Student: Which surface of the target does this nanobody cover?

Tutor: It lies across the strands of a winged helix DNA-binding protein from Veillonella, reaching the neighboring loops and helices. All structures and binding effects here come from computation, not measurement.

Student: These are the starting sequences, each numbered sequentially rather than by an antibody scheme.

Target: MEKSSLASILQRKKNKNLTLAHRQLWGMIDLVYKDFYDKESKIYDAGNVTREEFSIIKHVYKTRHVVNYTEIKALLNNKHLSHVGWVIKNLEKKGLVTTVKHWSDQRSRDVMLTKKGIRTYERISSTHKDY

Nanobody: QVQLVESGGGLVQAGGSLRLSCAASGFTFGDYAMAWYRQAPGKEREWVAAITFDGDFKKYADSVKGRFTISRDNAKNTVYLQMNSLKPEDTAVYYCYVRIAKDYWGQGTQVTVSA

Here is the predicted structure of the unmutated complex.
């Protein structure tokens, strides 16, 4: 025996409104994403760094200036250490950071900004103050 | 062409002091952090201390905190390690270190602390 036909009617109305709300939400997400992407692209272009690279130099700049890989892994949403190492290696190739081994554990490294890294963050920060 | 040359090692009695120096060449010294490592006989090389490019921030291994001081003179392209209250367990070869995309090591200087 079917439950109340009123319940069936209300469920169809809810599903229709959900579909419309879904389209409206997607449209809003798309507009917000495009605006955010455009602003981030200008930051990346100005410093010749990727999103992940910028977040690392910003973090090191704003904290204790000596940051280990565990902190950086957390900063990058707990990505694998091999990915963290790859991003740090790219920053090293750009001359923005340097590393030192920590406690004889080759997987445990500290990351510091070079002078160029400091100047790069400050240039980006002064140009894109609100972001 | 990166060169790191350590000096100042030697034999000292427990409780004594030594100052190690590392002369650096072949790169822009003032742009990079520097570190000291050490290796005791039969043990793996371990980190001792690090200093940022401008000397404003320093970090030490727990075993040497309060006894060792890292410093640098960017005008002389030299990094130092002042070692006070030396213990026999500080006996090791001490290495100067910089990383510029890859690891660069000095030849090392022997520190021997007698009881």
């Amino acid at each position: 025996m079917e439950k109340s036909s009123l319940a069936s009617i209300l469920q169809r109305k809810k599903n229709k409104n959900l579909t419309l709300a879904h389209r409206q939400l997607w449209g809003m997400i798309d507009l917000v994403y495009k605006d955010f992407y455009d602003k981030e692209s200008k930051i990346y272009d100005a410093g010749n760094v990727t999103r992940e690279e910028f977040s690392i130099i910003k973090h090191v700049y704003k904290t204790r200036h000596v940051v280990n890989y565990t902190e950086i892994k957390a900063l990058l949403n707990n990505k694998h250490l091999s990915h963290v190492g790859w991003v740090i290696k790219n920053l090293e190739k750009k001359g923005l950071v340097t590393t030192v081994k920590h406690w004889s554990d080759q997987r445990s490294r500290d990351v510091m900004l070079t002078k160029k890294g400091i100047r790069t963050y400050e240039r980006i920060s002064s140009t894109h103050k609100d972001y | 062409q990166v060169q790191l040359v350590e000096s100042g090692g030697g034999l000292v009695q427990a409780g004594g002091s030594l100052r190690l120096s590392c002369a650096a060449s072949g790169f822009t010294f003032g742009d990079y952090a520097m570190a000291w490592y050490r290796q005791a006989p039969g043990k793996e090389r371990e980190w001792v201390a690090a200093i940022t490019f401008d000397g404003d921030f320093k970090k030490y291994a727990d075993s040497v905190k309060g006894r060792f001081t890292i410093s640098r003179d960017n005008a002389k392209n030299t990094v130092y390690l002042q070692m006070n209250s030396l213990k026999p367990e500080d006996t090791a070869v001490y290495y100067c270190y910089v990383r510029i995309a890859k690891d660069y090591w000095g030849q090392g200087t022997q520190v021997t602390v007698s009881a």

What happens when the binder's Ala33, in CDR1, goes to Leu?

Tutor: That is predicted to weaken binding greatly. Ala33 rests against the target's Met112, on a strand, and with Leu no reliable complex emerges. The larger side chain probably lacks room. The starting design remains the running best.

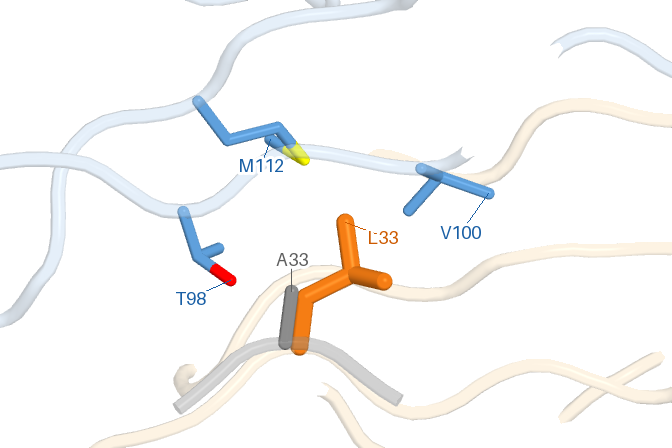
Ala33 to Leu near the target's Thr98, Val100 and Met112, with the old side chain gray, the new one orange and target residues blue. Here and below, any dashes link polar atoms that lie close in one sampled model; the text counts only contacts that most of the models share.

Student: What about Lys59 to Arg, in CDR2?

Tutor: It is predicted to be tolerated, with about the same result. Lys59 forms a salt bridge with the target's Asp110. Arg preserves it, touches Val66 and hydrogen-bonds to that residue's backbone. The extra contacts bring no clear gain, so Lys stays.

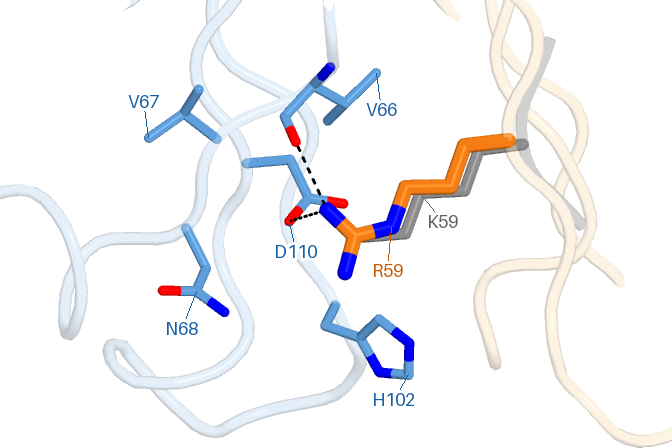
Lys59 to Arg, with the target's Val66, His102 and Asp110.

Student: And Phe53 to Arg, in the same loop?

Tutor: The calculation strongly disfavors it. Phe53 lies against the target's Thr114, Lys115 and Ile118, where a helix begins. The Arg design has no dependable placement, perhaps because it trades a broad nonpolar ring for a positive charge near Lys115.

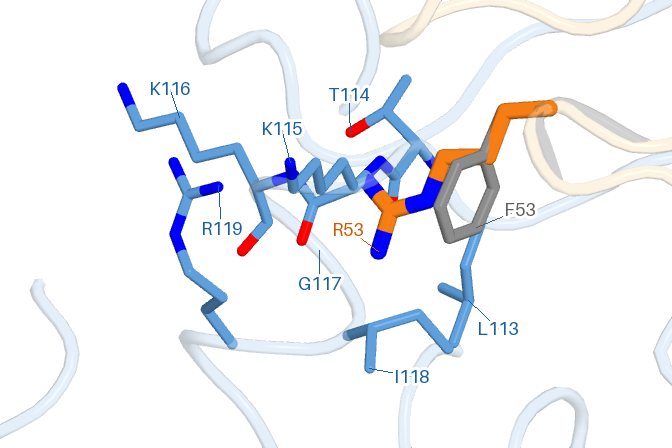
Phe53 to Arg, laid onto the earlier design's pose, with the target's Thr114, Lys115 and Ile118.

Student: How does Thr52 to Val fare, next door in CDR2?

Tutor: It is predicted to bind worse. Thr52 touches the target's Met112, and with Val the binding pose becomes uncertain. The two side chains have nearly the same shape, so the hydroxyl may matter, although Thr52 shows no hydrogen bond to the target.

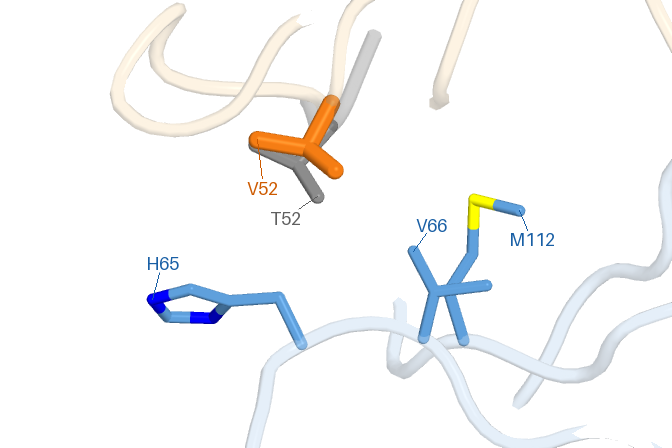
Thr52 to Val, with the target's His65, Val66 and Met112.

Student: Suppose the binder's Lys59 goes to Leu?

Tutor: That edit is predicted to be very damaging. Leu cannot form the salt bridge to the target's Asp110, and no trustworthy complex is found. Since Arg is tolerated, positive charge looks like the important feature here.

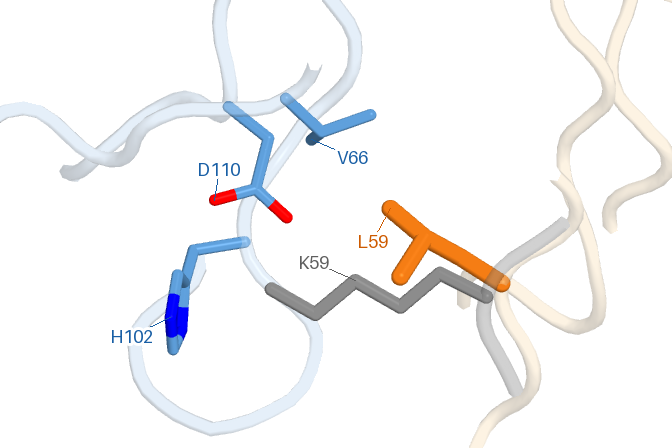
Lys59 to Leu, with the target's Val66, His102 and Asp110.

Student: What does Thr52 to Ala do in the binder?

Tutor: It is predicted to weaken binding sharply, again leaving the pose unresolved. Ala lacks both the hydroxyl and some of the bulk that Thr brings beside the target's Met112. Taken with Val, this suggests that shape and polarity both contribute.

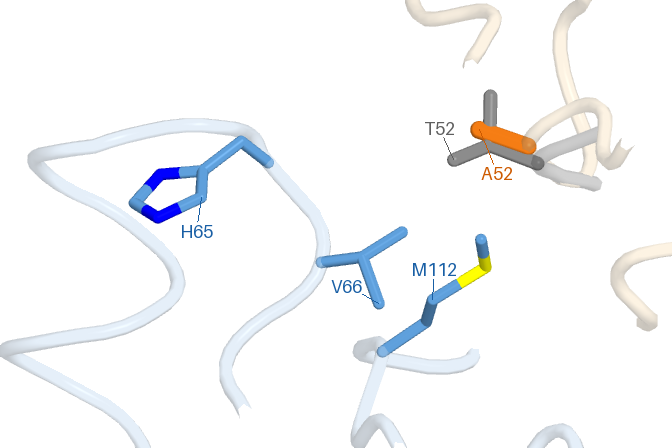
Thr52 to Ala, with the target's His65, Val66 and Met112.

Student: And the binder's Phe53 to Tyr?

Tutor: This design is predicted to bind better, and it becomes the running best. The ring stays against the target's Lys115 and Ile118, though the Thr114 contact drops out in this model. Elsewhere, the binder's Lys59 now touches the target's Val66. The new hydroxyl has no evident partner, so the contacts don't fully explain the gain.

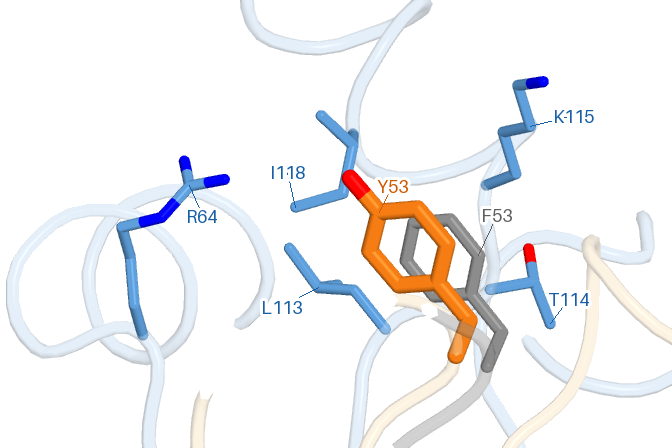
Phe53 to Tyr, with the target's Thr114, Lys115 and Ile118.

Student: With Tyr53 in place, what about Tyr97 to Phe, in CDR3?

Tutor: The calculation disfavors it. Tyr97 leans on the target's Val100, whereas Phe only grazes Thr99. The binder's Arg99 also loses its packing against that threonine. The hydroxyl may help seat the ring on this strand, so Tyr97 stays.

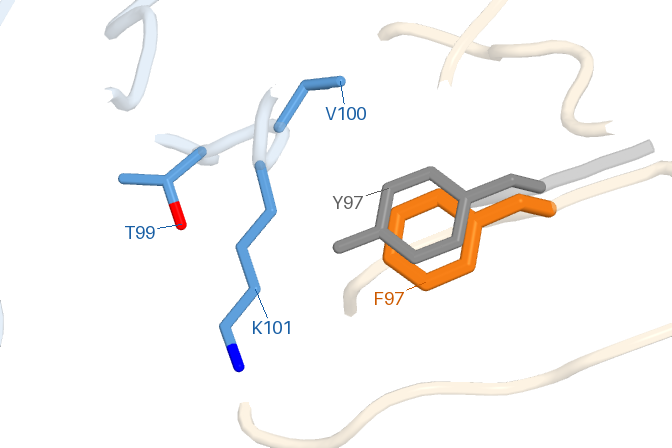
Tyr97 to Phe, with the target's Thr99, Val100 and Lys101.

Student: How about Tyr32 to Trp, in CDR1?

Tutor: That is predicted to strengthen binding greatly. Tyr32 touches only the target's Thr114, in a loop. Trp keeps that contact and also reaches Thr98 on a strand, so its wider double ring plausibly covers more surface. The running best now carries Trp32 and Tyr53.

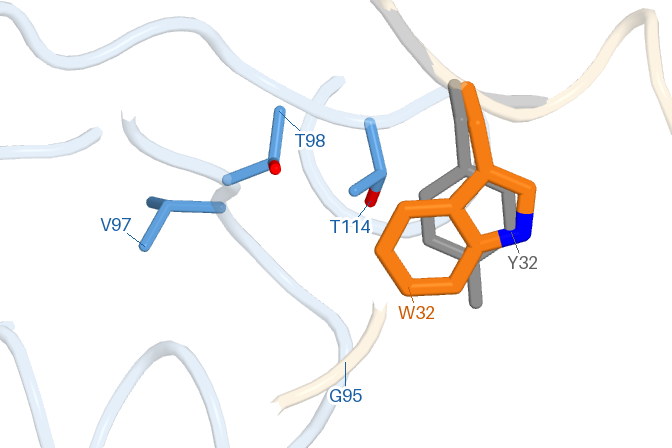
Tyr32 to Trp, with the target's Gly95, Val97, Thr98 and Thr114.

Student: What comes of Arg99 to Tyr, in CDR3?

Tutor: The design is predicted to bind far worse. Arg99 makes a salt bridge with the target's Glu92, on a helix, and hydrogen-bonds to Thr99, while its backbone bonds to Thr98. With Tyr, the model cannot place the binder reliably. A neutral ring presumably cannot replace that charged network.

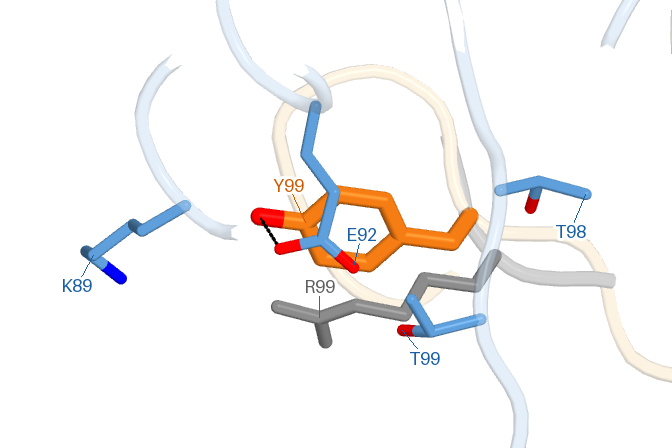
Arg99 to Tyr, with the target's Glu92, Thr98 and Thr99.

Student: And if the binder's Trp32 goes to Pro?

Tutor: The calculation heavily disfavors that, and yields no convincing complex. Pro removes the ring spanning the target's Thr98 and Thr114. It also restricts the backbone, which could disturb the neighboring Asp31 of the binder and its backbone hydrogen bond to the target's Lys115.

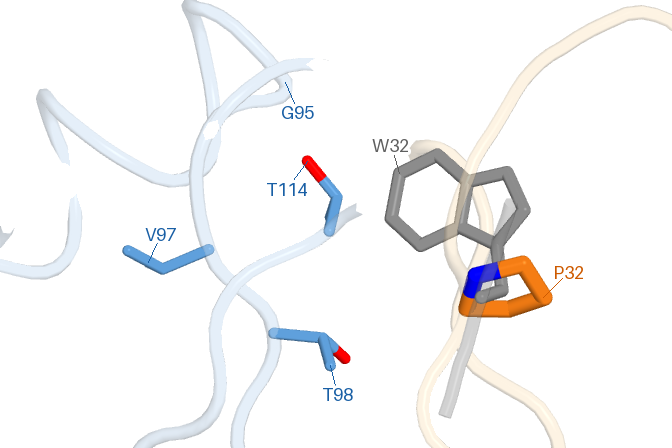
Trp32 to Pro, laid onto the earlier design's pose, with the target's Thr98 and Thr114.

Student: What about Phe57 to Ile, in CDR2?

Tutor: It is predicted to be highly damaging. In the running best, Phe57 covers the target's loop residues Arg64 and His65. Ile reaches only Arg64, and the binder's Lys59 loses its packing against the target's Asp110. A flat ring seems to suit this loop better than a shorter, branched side chain.

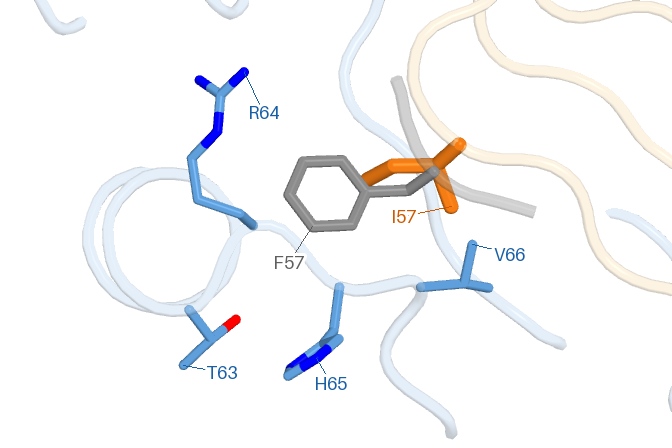
Phe57 to Ile, with the target's Arg64, His65 and Val66.

Student: How does the binder's Tyr97 to Arg turn out?

Tutor: Binding is predicted to weaken a great deal. The aromatic contact with the target's Val100 gives way to an uncertain pose. A flexible, charged side chain is probably a poor partner for valine, and since Phe also falls short, the preference seems to be for Tyr specifically.

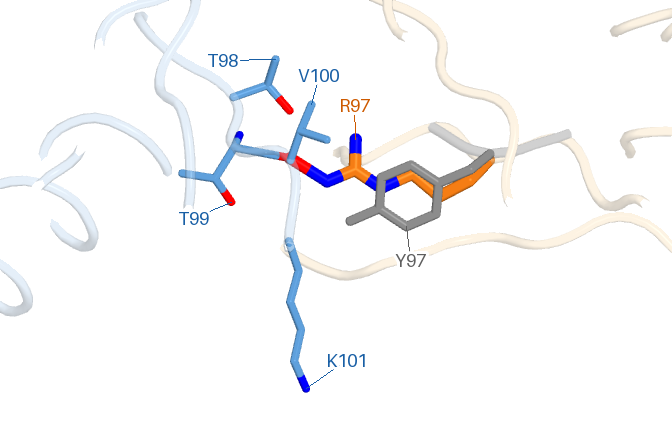
Tyr97 to Arg, with the target's Thr99, Val100 and Lys101.

Student: And Tyr53 to Gly in the binder?

Tutor: It is predicted to bind much worse. In the running best, Tyr53 touches the target's Thr114 as well as Lys115 and Ile118. Gly has no side chain to cover them, and no credible arrangement appears. Along with Arg, this points to a need for an aromatic ring.

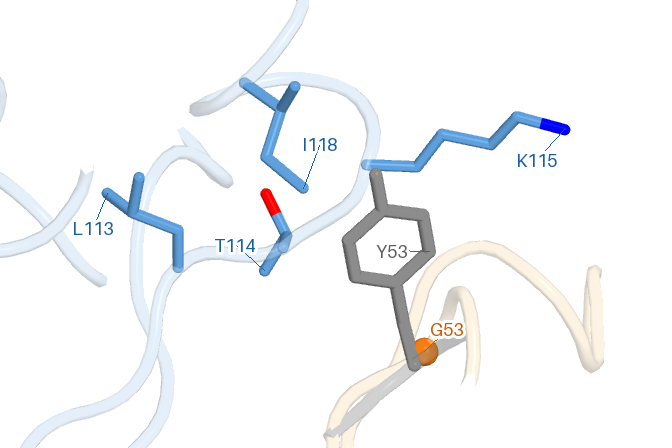
Tyr53 to Gly, with the target's Thr114, Lys115 and Ile118.

Student: What about the binder's Ala33 to Thr?

Tutor: That is strongly disfavored by the calculation. Ala fits against the target's Met112, but the Thr design cannot be positioned with any certainty. Polar Thr and nonpolar Leu both fare badly, so size is the likely limit.

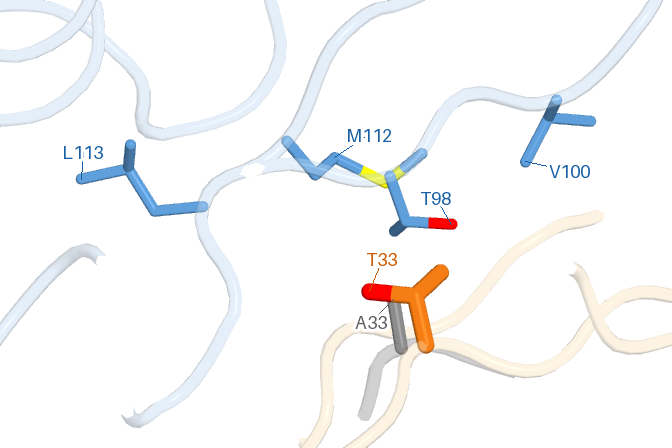
Ala33 to Thr, with the target's Thr98, Val100 and Met112.

Student: Which design is best overall?

Tutor: The one combining Phe53 to Tyr and Tyr32 to Trp. It is predicted to bind far better than the start, and its interface is modelled with confidence.

Its sequence is: QVQLVESGGGLVQAGGSLRLSCAASGFTFGDWAMAWYRQAPGKEREWVAAITYDGDFKKYADSVKGRFTISRDNAKNTVYLQMNSLKPEDTAVYYCYVRIAKDYWGQGTQVTVSA

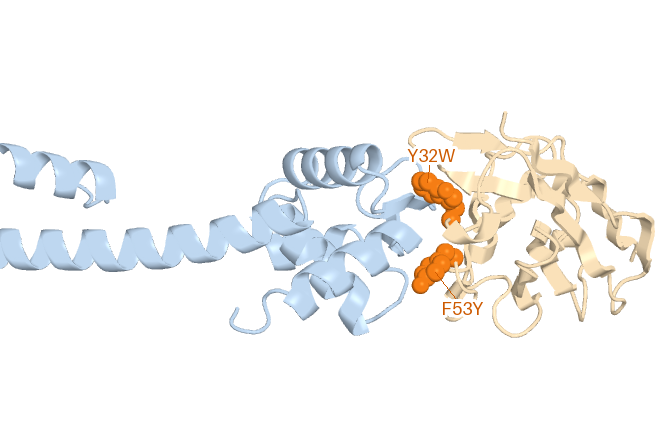
The whole final complex, with the target pale blue, the binder pale orange and the side chains that differ from the start as orange spheres.

Student: So what does this target want from a binder?

Tutor: The predictions favor aromatic side chains at several binder positions: Trp32 across the target's Thr98 and Thr114, Tyr53 against Lys115 and Ile118, Phe57 over Arg64 and His65, and Tyr97 on Val100. They also favor positive charge facing two acidic target residues, with Arg99 at Glu92 and either Lys or Arg at position 59 beside Asp110. Against the target's Met112, they prefer a small Ala33 and the hydroxyl-bearing Thr52. The binder's Asp31, Tyr37, Trp47 and Ala50 also make contact, but no edit tests them.

On these predictions, avoid enlarging Ala33, replacing Thr52 with Val or Ala, removing either positive charge, dropping the hydroxyl of Tyr97, or exchanging the interface rings for charged, small or aliphatic residues.